# Maturing a Minibinder Against a Bacterial Acetyltransferase Domain, Round by Round

The target is a maltose acetyltransferase domain-containing protein from bacteria, and the sequence here may be one domain of it. Enzymes of this family transfer an acetyl group from acetyl-CoA to a sugar.

Target sequence: MKSEKEKMLTGEIYDCGDKELISRWHRAKELTRLYNQAPTDQPEVLDKILSELLGSRGENVWIAAPIHVDYGENIHIGNNCEINLNCTFLDCNTITIGDNTVIGAGSIITKSIPADSLAVGNPCKVIRQIQ

The binder is a 65-residue minibinder. Each round tries a mutation, or a pair, on the best design so far.

Starting binder sequence: GEVDLEEVVKDPRDVRALYFVGIDEDGNNYAFLELRSGEMYAIIISEDGIRAIPVESYEEVEALR

Folding the sequences together gives this model.
Amino acid sequence: MKSEKEKMLTGEIYDCGDKELISRWHRAKELTRLYNQAPTDQPEVLDKILSELLGSRGENVWIAAPIHVDYGENIHIGNNCEINLNCTFLDCNTITIGDNTVIGAGSIITKSIPADSLAVGNPCKVIRQIQ
Amino acid sequence: GEVDLEEVVKDPRDVRALYFVGIDEDGNNYAFLELRSGEMYAIIISEDGIRAIPVESYEEVEALR
């Protein structure tokens, strides 16, 4: 029997009021609150929070606070990525940000972004893929 | 006039700033792009594609939508 999280991640109909999903959502909101309030010149603190918040993160990833997410754990960020301030990840599905990608400030990310991209908007769209 | 974004941005390191500005009533997205050279553009994202228009300020992008 699939969990509600498994149903969510495969695009099936799921119960968003499921106890475990609500618990993960609250966990993500608390972690984002801590990240968004942390002093910006303390990279060890910021890295620790991001490691707990995100599903995975590559090398040389810069994420400018504030960041907004649903679950955080469904977000995977590749190497050499820049996520500008005030971005929102609507990660009720897996969202992967490919290597060497820049996301413009204020963007609403609803889908994965391929590698080597410059992307921006609501919904966030690739405006230039370089290479 | 309108320029070719592929000719304007040849290297991601040329980008100083990229900001989502807003959406017009037709759903077109407007963004502000500044290059390290100091050149600035409005980026307009529509169903028809992506347009880049030289501007002299962030405020000009807001005025276009």

Structures and binding outcomes alike are computed here; nothing has been measured in a laboratory.

The site on the target combines strands and loops. Target L118, V120 and I127 offer a greasy surface, target R128 adds positive charge, and the loop residues G104, A105, G106, G121 and N122 expose backbone that can hydrogen bond. In the starting model, binder L18 lies at the center, touching target G104, L118, V120 and I127. Binder L5, I43, I45 and I50 gather around target I127, while F20, I23 and N29 reach the loop at G121 and N122.

## Round 1: L5F

The binder is changed by L5→F. What follows for predicted binding is impairment, so the best design so far stays as it is.

Position 5 is in a loop near the start of the binder, where L5 rests against target I127. F5 keeps that contact and adds target R128, but binder E6 lets go of R128, V15 leaves L118 and I43 leaves I127. The bulkier ring probably disturbs its neighbors, costing more than it gains.

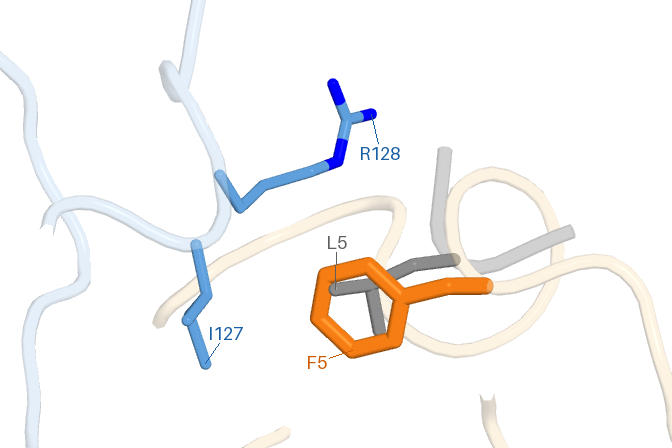
Binder mutation L5→F beside target I127 and R128, with the old side chain in gray, the new one in orange and the target's residues in blue. Only one of the repeated predictions is pictured each time, with dashes for its possible hydrogen bonds; the text follows the consensus of the predictions, so the two can differ.

## Round 2: V9M

Computed V9→M against the best design so far comes out flat for binding, and the mutation is not carried forward.

V9 sits in a loop, and its backbone hydrogen bonds to target R128. M9 keeps that bond, and its longer side chain also reaches target L118 and R128. The extra contact brings no predicted gain, a reminder that more touching is not automatically better.

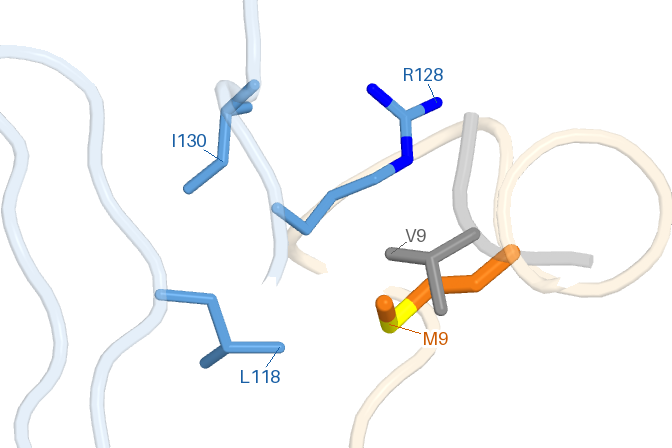
Binder mutation V9→M, shown with target L118, R128 and I130.

## Round 3: V9L + N29D

The variant V9→L + N29→D is predicted to be strongly affinity-lowering, and the best design so far is kept.

L9 retains the backbone bond to target R128. At position 29, on a strand, the side chain of N29 hydrogen bonds to the backbone of target N122, and D29 is modelled doing the same. The only listed loss is binder V15's contact with target L118, which hardly explains so large a drop. Swapping a neutral amide for a negative charge may hurt here, but the pair is never split, so neither mutation can be blamed alone.

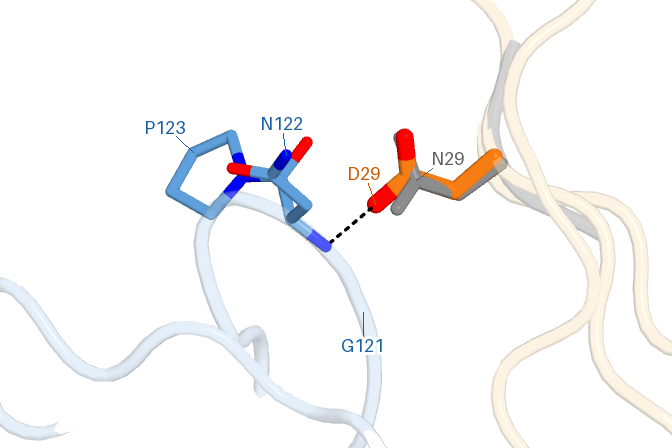
Binder mutation N29→D, shown with target G121, N122 and P123.

## Round 4: D11N

The binder is changed by D11→N. What follows for predicted binding is no net effect, and D11 stays.

This loop residue only grazes target I130, and N11 does likewise. The mutation removes a negative charge while nearly preserving size. Since I130 is a greasy residue with no charge to answer, the small predicted effect is unsurprising.

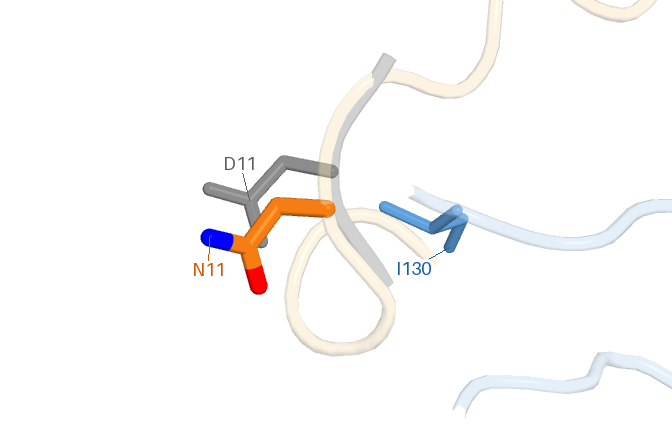
Binder mutation D11→N, shown with target I130.

## Round 5: I50V

Computed I50→V against the best design so far is flat for binding, so I50 remains.

I50 lies on a strand and rests against target I127. V50 is slightly smaller but equally greasy, and it holds the same contact. Binder I45 also comes to touch target K125, without a predicted benefit. The likely lesson is that a modest trim is tolerated where the greasy character survives.

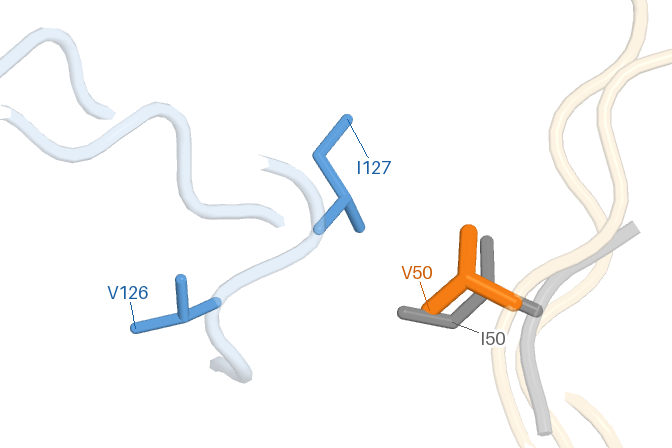
Binder mutation I50→V, shown with target V126 and I127.

## Round 6: K10D

The variant K10→D is predicted to be affinity-preserving, and it is not carried forward.

K10 is a loop residue at the fringe, brushing target R128 and I130. D10 brushes the same two. Replacing a positive charge with a negative one near a positive arginine might be expected to help, yet the model shows no net change. Such slight contact probably leaves the charge little influence.

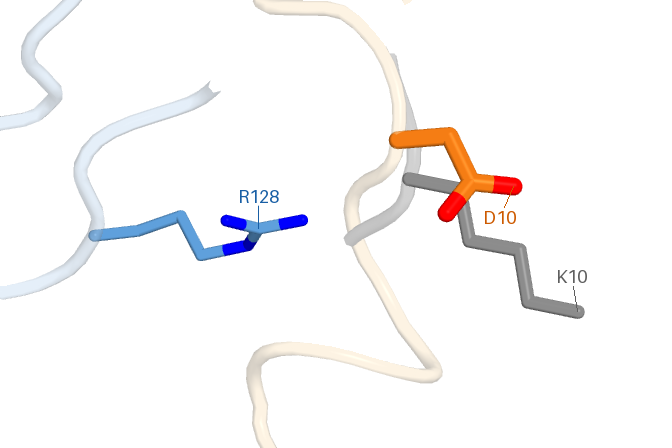
Binder mutation K10→D, shown with target R128.

## Round 7: F20Q

The binder is changed by F20→Q. What follows for predicted binding is impairment, and F20 is kept.

F20 is on a strand. Its backbone pairs with the backbone of target A105, while its ring lies against target G106, G121 and N122. Q20 keeps the backbone bond and the contacts with G106 and G121 but loses N122; binder N29 picks up G121. A polar amide in place of a large greasy ring probably covers this loop surface less well.

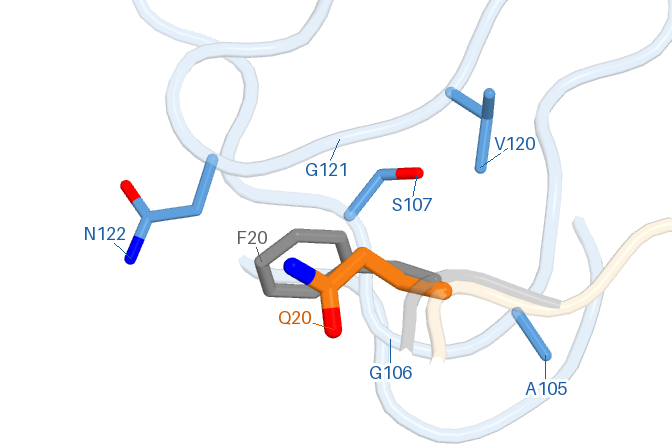
Binder mutation F20→Q, shown with target A105, G106, S107, V120, G121 and N122.

## Round 8: L5V + I23A

Computed L5→V + I23→A against the best design so far is flat for binding, and neither mutation is kept.

V5 exchanges L5's contact with target I127 for one with target R128. On a strand, I23 touches target N122, whereas A23 makes no steady contact. Both side chains shrink, yet the prediction holds level. The contacts suggest that neither lost touch is essential, though opposing effects within the pair could also cancel.

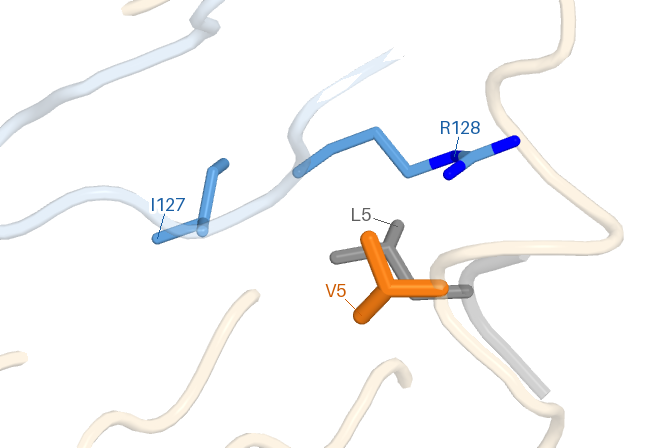
Binder mutation L5→V, shown with target I127 and R128.

## Round 9: N29Q + L64M

The variant N29→Q + L64→M is predicted to be affinity-enhancing. It becomes the best design so far, and both mutations carry forward.

Q29 keeps the side-chain hydrogen bond to the backbone of target N122, adds one to the backbone of target P123, and rests against G121 and N122. Elsewhere, binder I45 gains target K125 and I23 loses N122. Position 64, on a helix, has no steady target contact before or after. The longer, still neutral amide plausibly reaches more of the loop, but the pair is not separated, so the credit remains unassigned.

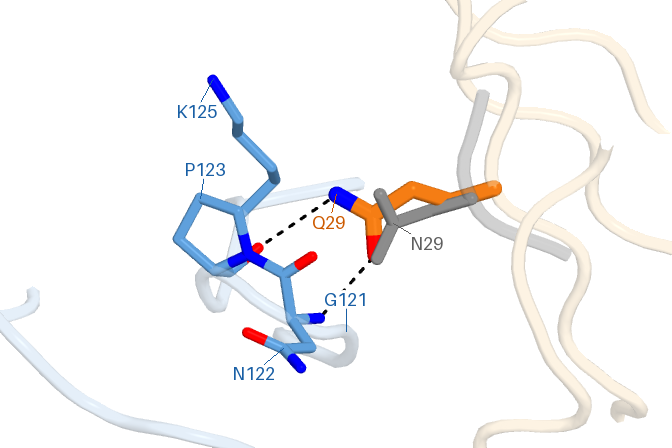
Binder mutation N29→Q, shown with target G121, N122, P123 and K125.

## Round 10: I50V

The binder is changed by I50→V, this time on the improved background. What follows for predicted binding is no net effect, and I50 stays.

V50 again rests against target I127, just as I50 does. Binder I45 already touches target K125 in this background, so that contact is not new here. Two closely related greasy side chains appear interchangeable at this spot, in both backgrounds.

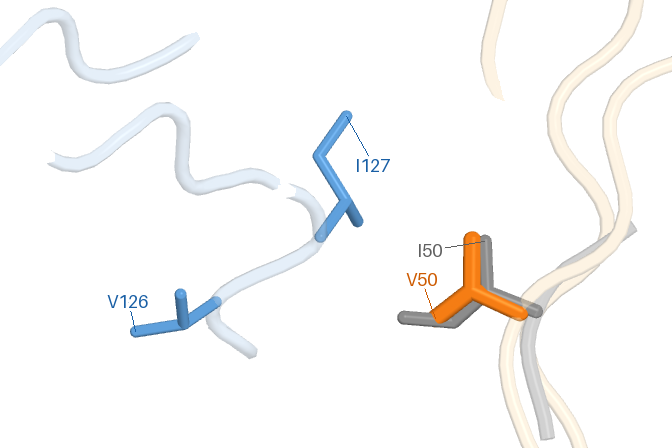
Binder mutation I50→V on the updated design, shown with target V126 and I127.

## Round 11: P12L

Computed P12→L against the best design so far is positive for binding. The mutation is carried forward in a new best design.

P12 is a loop residue resting against target I130. L12 keeps that contact and extends to target S117 and L118, while binder V9 now also touches R128. Because this is a single mutation, the predicted gain belongs to it. A larger, flexible greasy side chain probably fills more of the space beside L118 and I130.

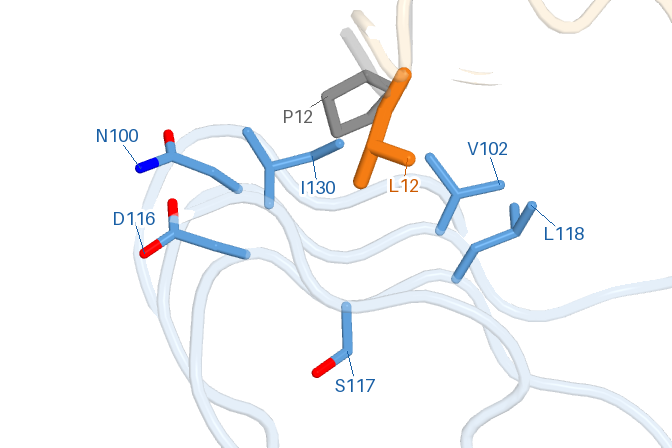
Binder mutation P12→L, shown with target N100, V102, D116, S117, L118 and I130.

## Round 12: E6D

The variant E6→D is predicted to be affinity-preserving, so E6 remains.

E6 lies in a loop against target R128. D6 stays there and gains both a salt bridge and a hydrogen bond from its own backbone to R128. On paper this looks stronger, but the prediction does not move. Both side chains carry the negative charge that suits an arginine, which may be why they score alike.

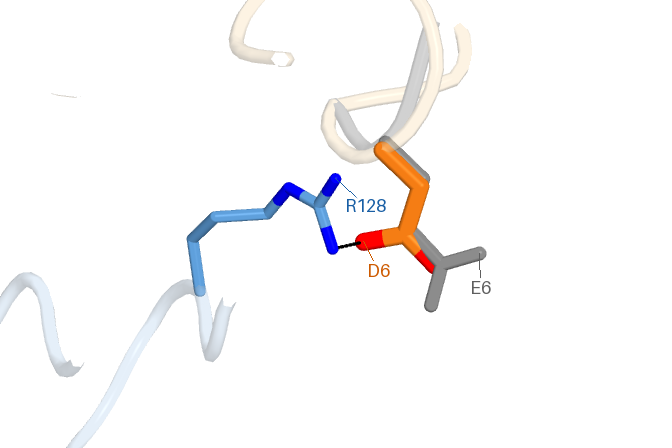
Binder mutation E6→D, shown with target R128.

## Round 13: Y19E

The binder is changed by Y19→E. What follows for predicted binding is enhancement, and E19 joins the best design so far.

Y19 sits on a strand against target A105, and E19 touches the same residue. The only other listed change is a loss: binder F20 no longer contacts target G106. The contacts therefore do not explain the gain. What can be said is that a charged, non-aromatic side chain is preferred here by the prediction, for reasons the model's contacts leave open.

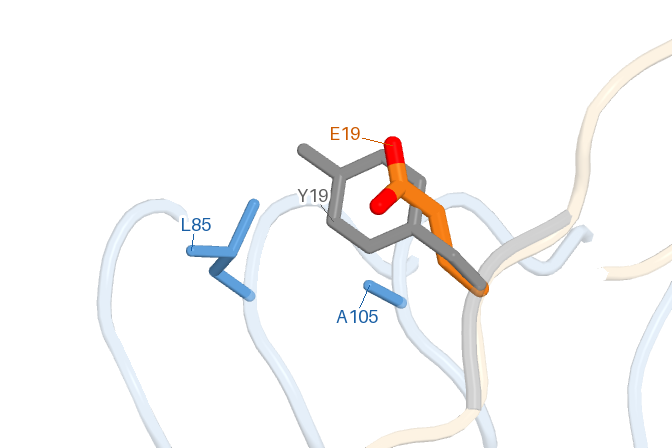
Binder mutation Y19→E, shown with target L85 and A105.

## Round 14: I43V

Computed I43→V against the best design so far is flat for binding, and I43 is retained.

I43 is on a strand and contacts target I127; V43 does the same. As at position 50, losing a little bulk while staying greasy seems to cost nothing noticeable.

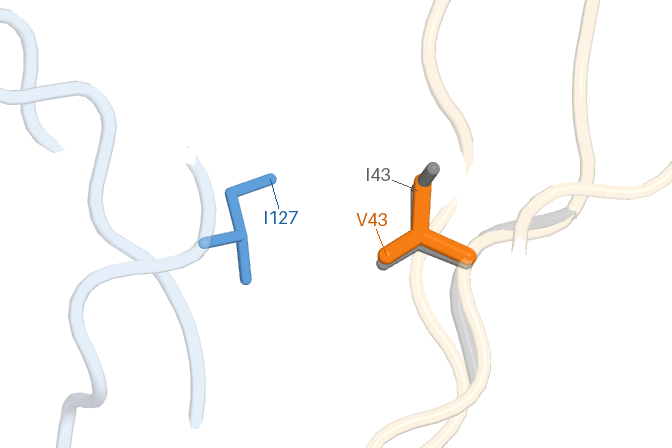
Binder mutation I43→V, shown with target I127.

## Round 15: V9Y + L12F

The variant V9→Y + L12→F is predicted to be strongly affinity-lowering, and the best design so far is kept.

Y9 keeps the backbone bond and the contact with target R128, and adds L118 and I130. In the current best design, L12 touches target V102, D116, S117, L118 and I130; F12 retains only V102 and I130. Two bulky rings in neighboring loop positions may compete for the same space, though the pair does not show which one does the harm.

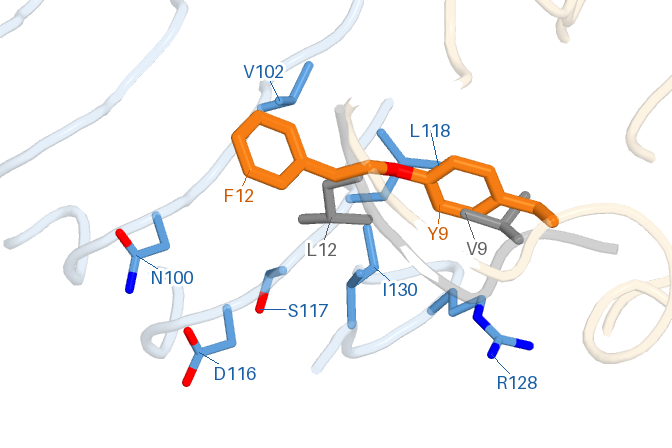
Binder mutations V9→Y and L12→F, shown with target N100, V102, D116, S117, L118, R128 and I130.

## Round 16: Q29A + L33A

The binder is changed by Q29→A + L33→A. What follows for predicted binding is severe impairment, and both original residues stay.

A29 loses Q29's side-chain hydrogen bonds to the backbone of target N122 and P123, along with its contacts on G121 and N122. L33, on the same strand, only grazes target L118, and A33 has no steady contact. Binder L12 also leaves L118 and I45 leaves K125, while F20 regains G106. The missing amide is a likely contributor, but L33→A may share the blame.

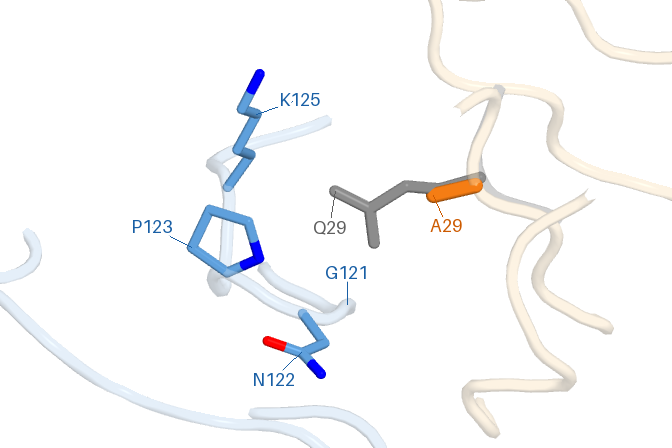
Binder mutation Q29→A, shown with target G121, N122, P123 and K125.

## The final design

The overall best is the design from round 13, carrying N29→Q, L64→M, P12→L and Y19→E. Its predicted binding is far better than the starting binder's, and its interface is modelled with confidence.

Final binder sequence: GEVDLEEVVKDLRDVRALEFVGIDEDGNQYAFLELRSGEMYAIIISEDGIRAIPVESYEEVEAMR

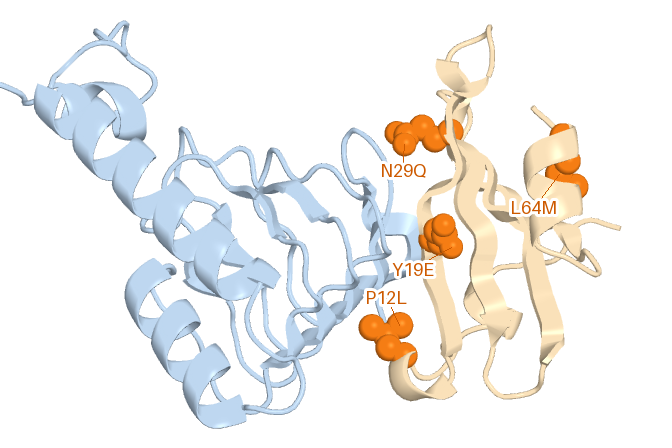
The whole final complex, with the target in pale blue, the binder in pale orange and the side chains that differ from the start as orange spheres.

## What this target wants from a binder

The predictions favor a greasy core around target I127, L118 and V120, supplied by binder L5, L18, I43, I45 and I50. Valine serves as well as isoleucine at 43 and 50. At position 5, leucine is preferred to phenylalanine; valine appears tolerable, but was tried only alongside I23→A.

At position 12, leucine is favored over proline. Avoid pairing phenylalanine there with tyrosine at 9. Valine at 9 is a safe choice, with methionine equivalent.

Facing the G121 to P123 loop, keep F20 aromatic rather than an amide, and place a long, neutral amide at 29. Aspartate and alanine at 29 both appear in sharply weaker predicted pairs, so the case against them is suggestive, not isolated.

Near target R128, a negative side chain at 6 suits the positive charge, and either acid will do. Glutamate at 19 is favored over tyrosine, though the reason is unclear. Fringe positions 10 and 11 matter little in the predictions. Above all, judge a mutation by more than the contacts it adds: several here gain contacts without any predicted gain in binding.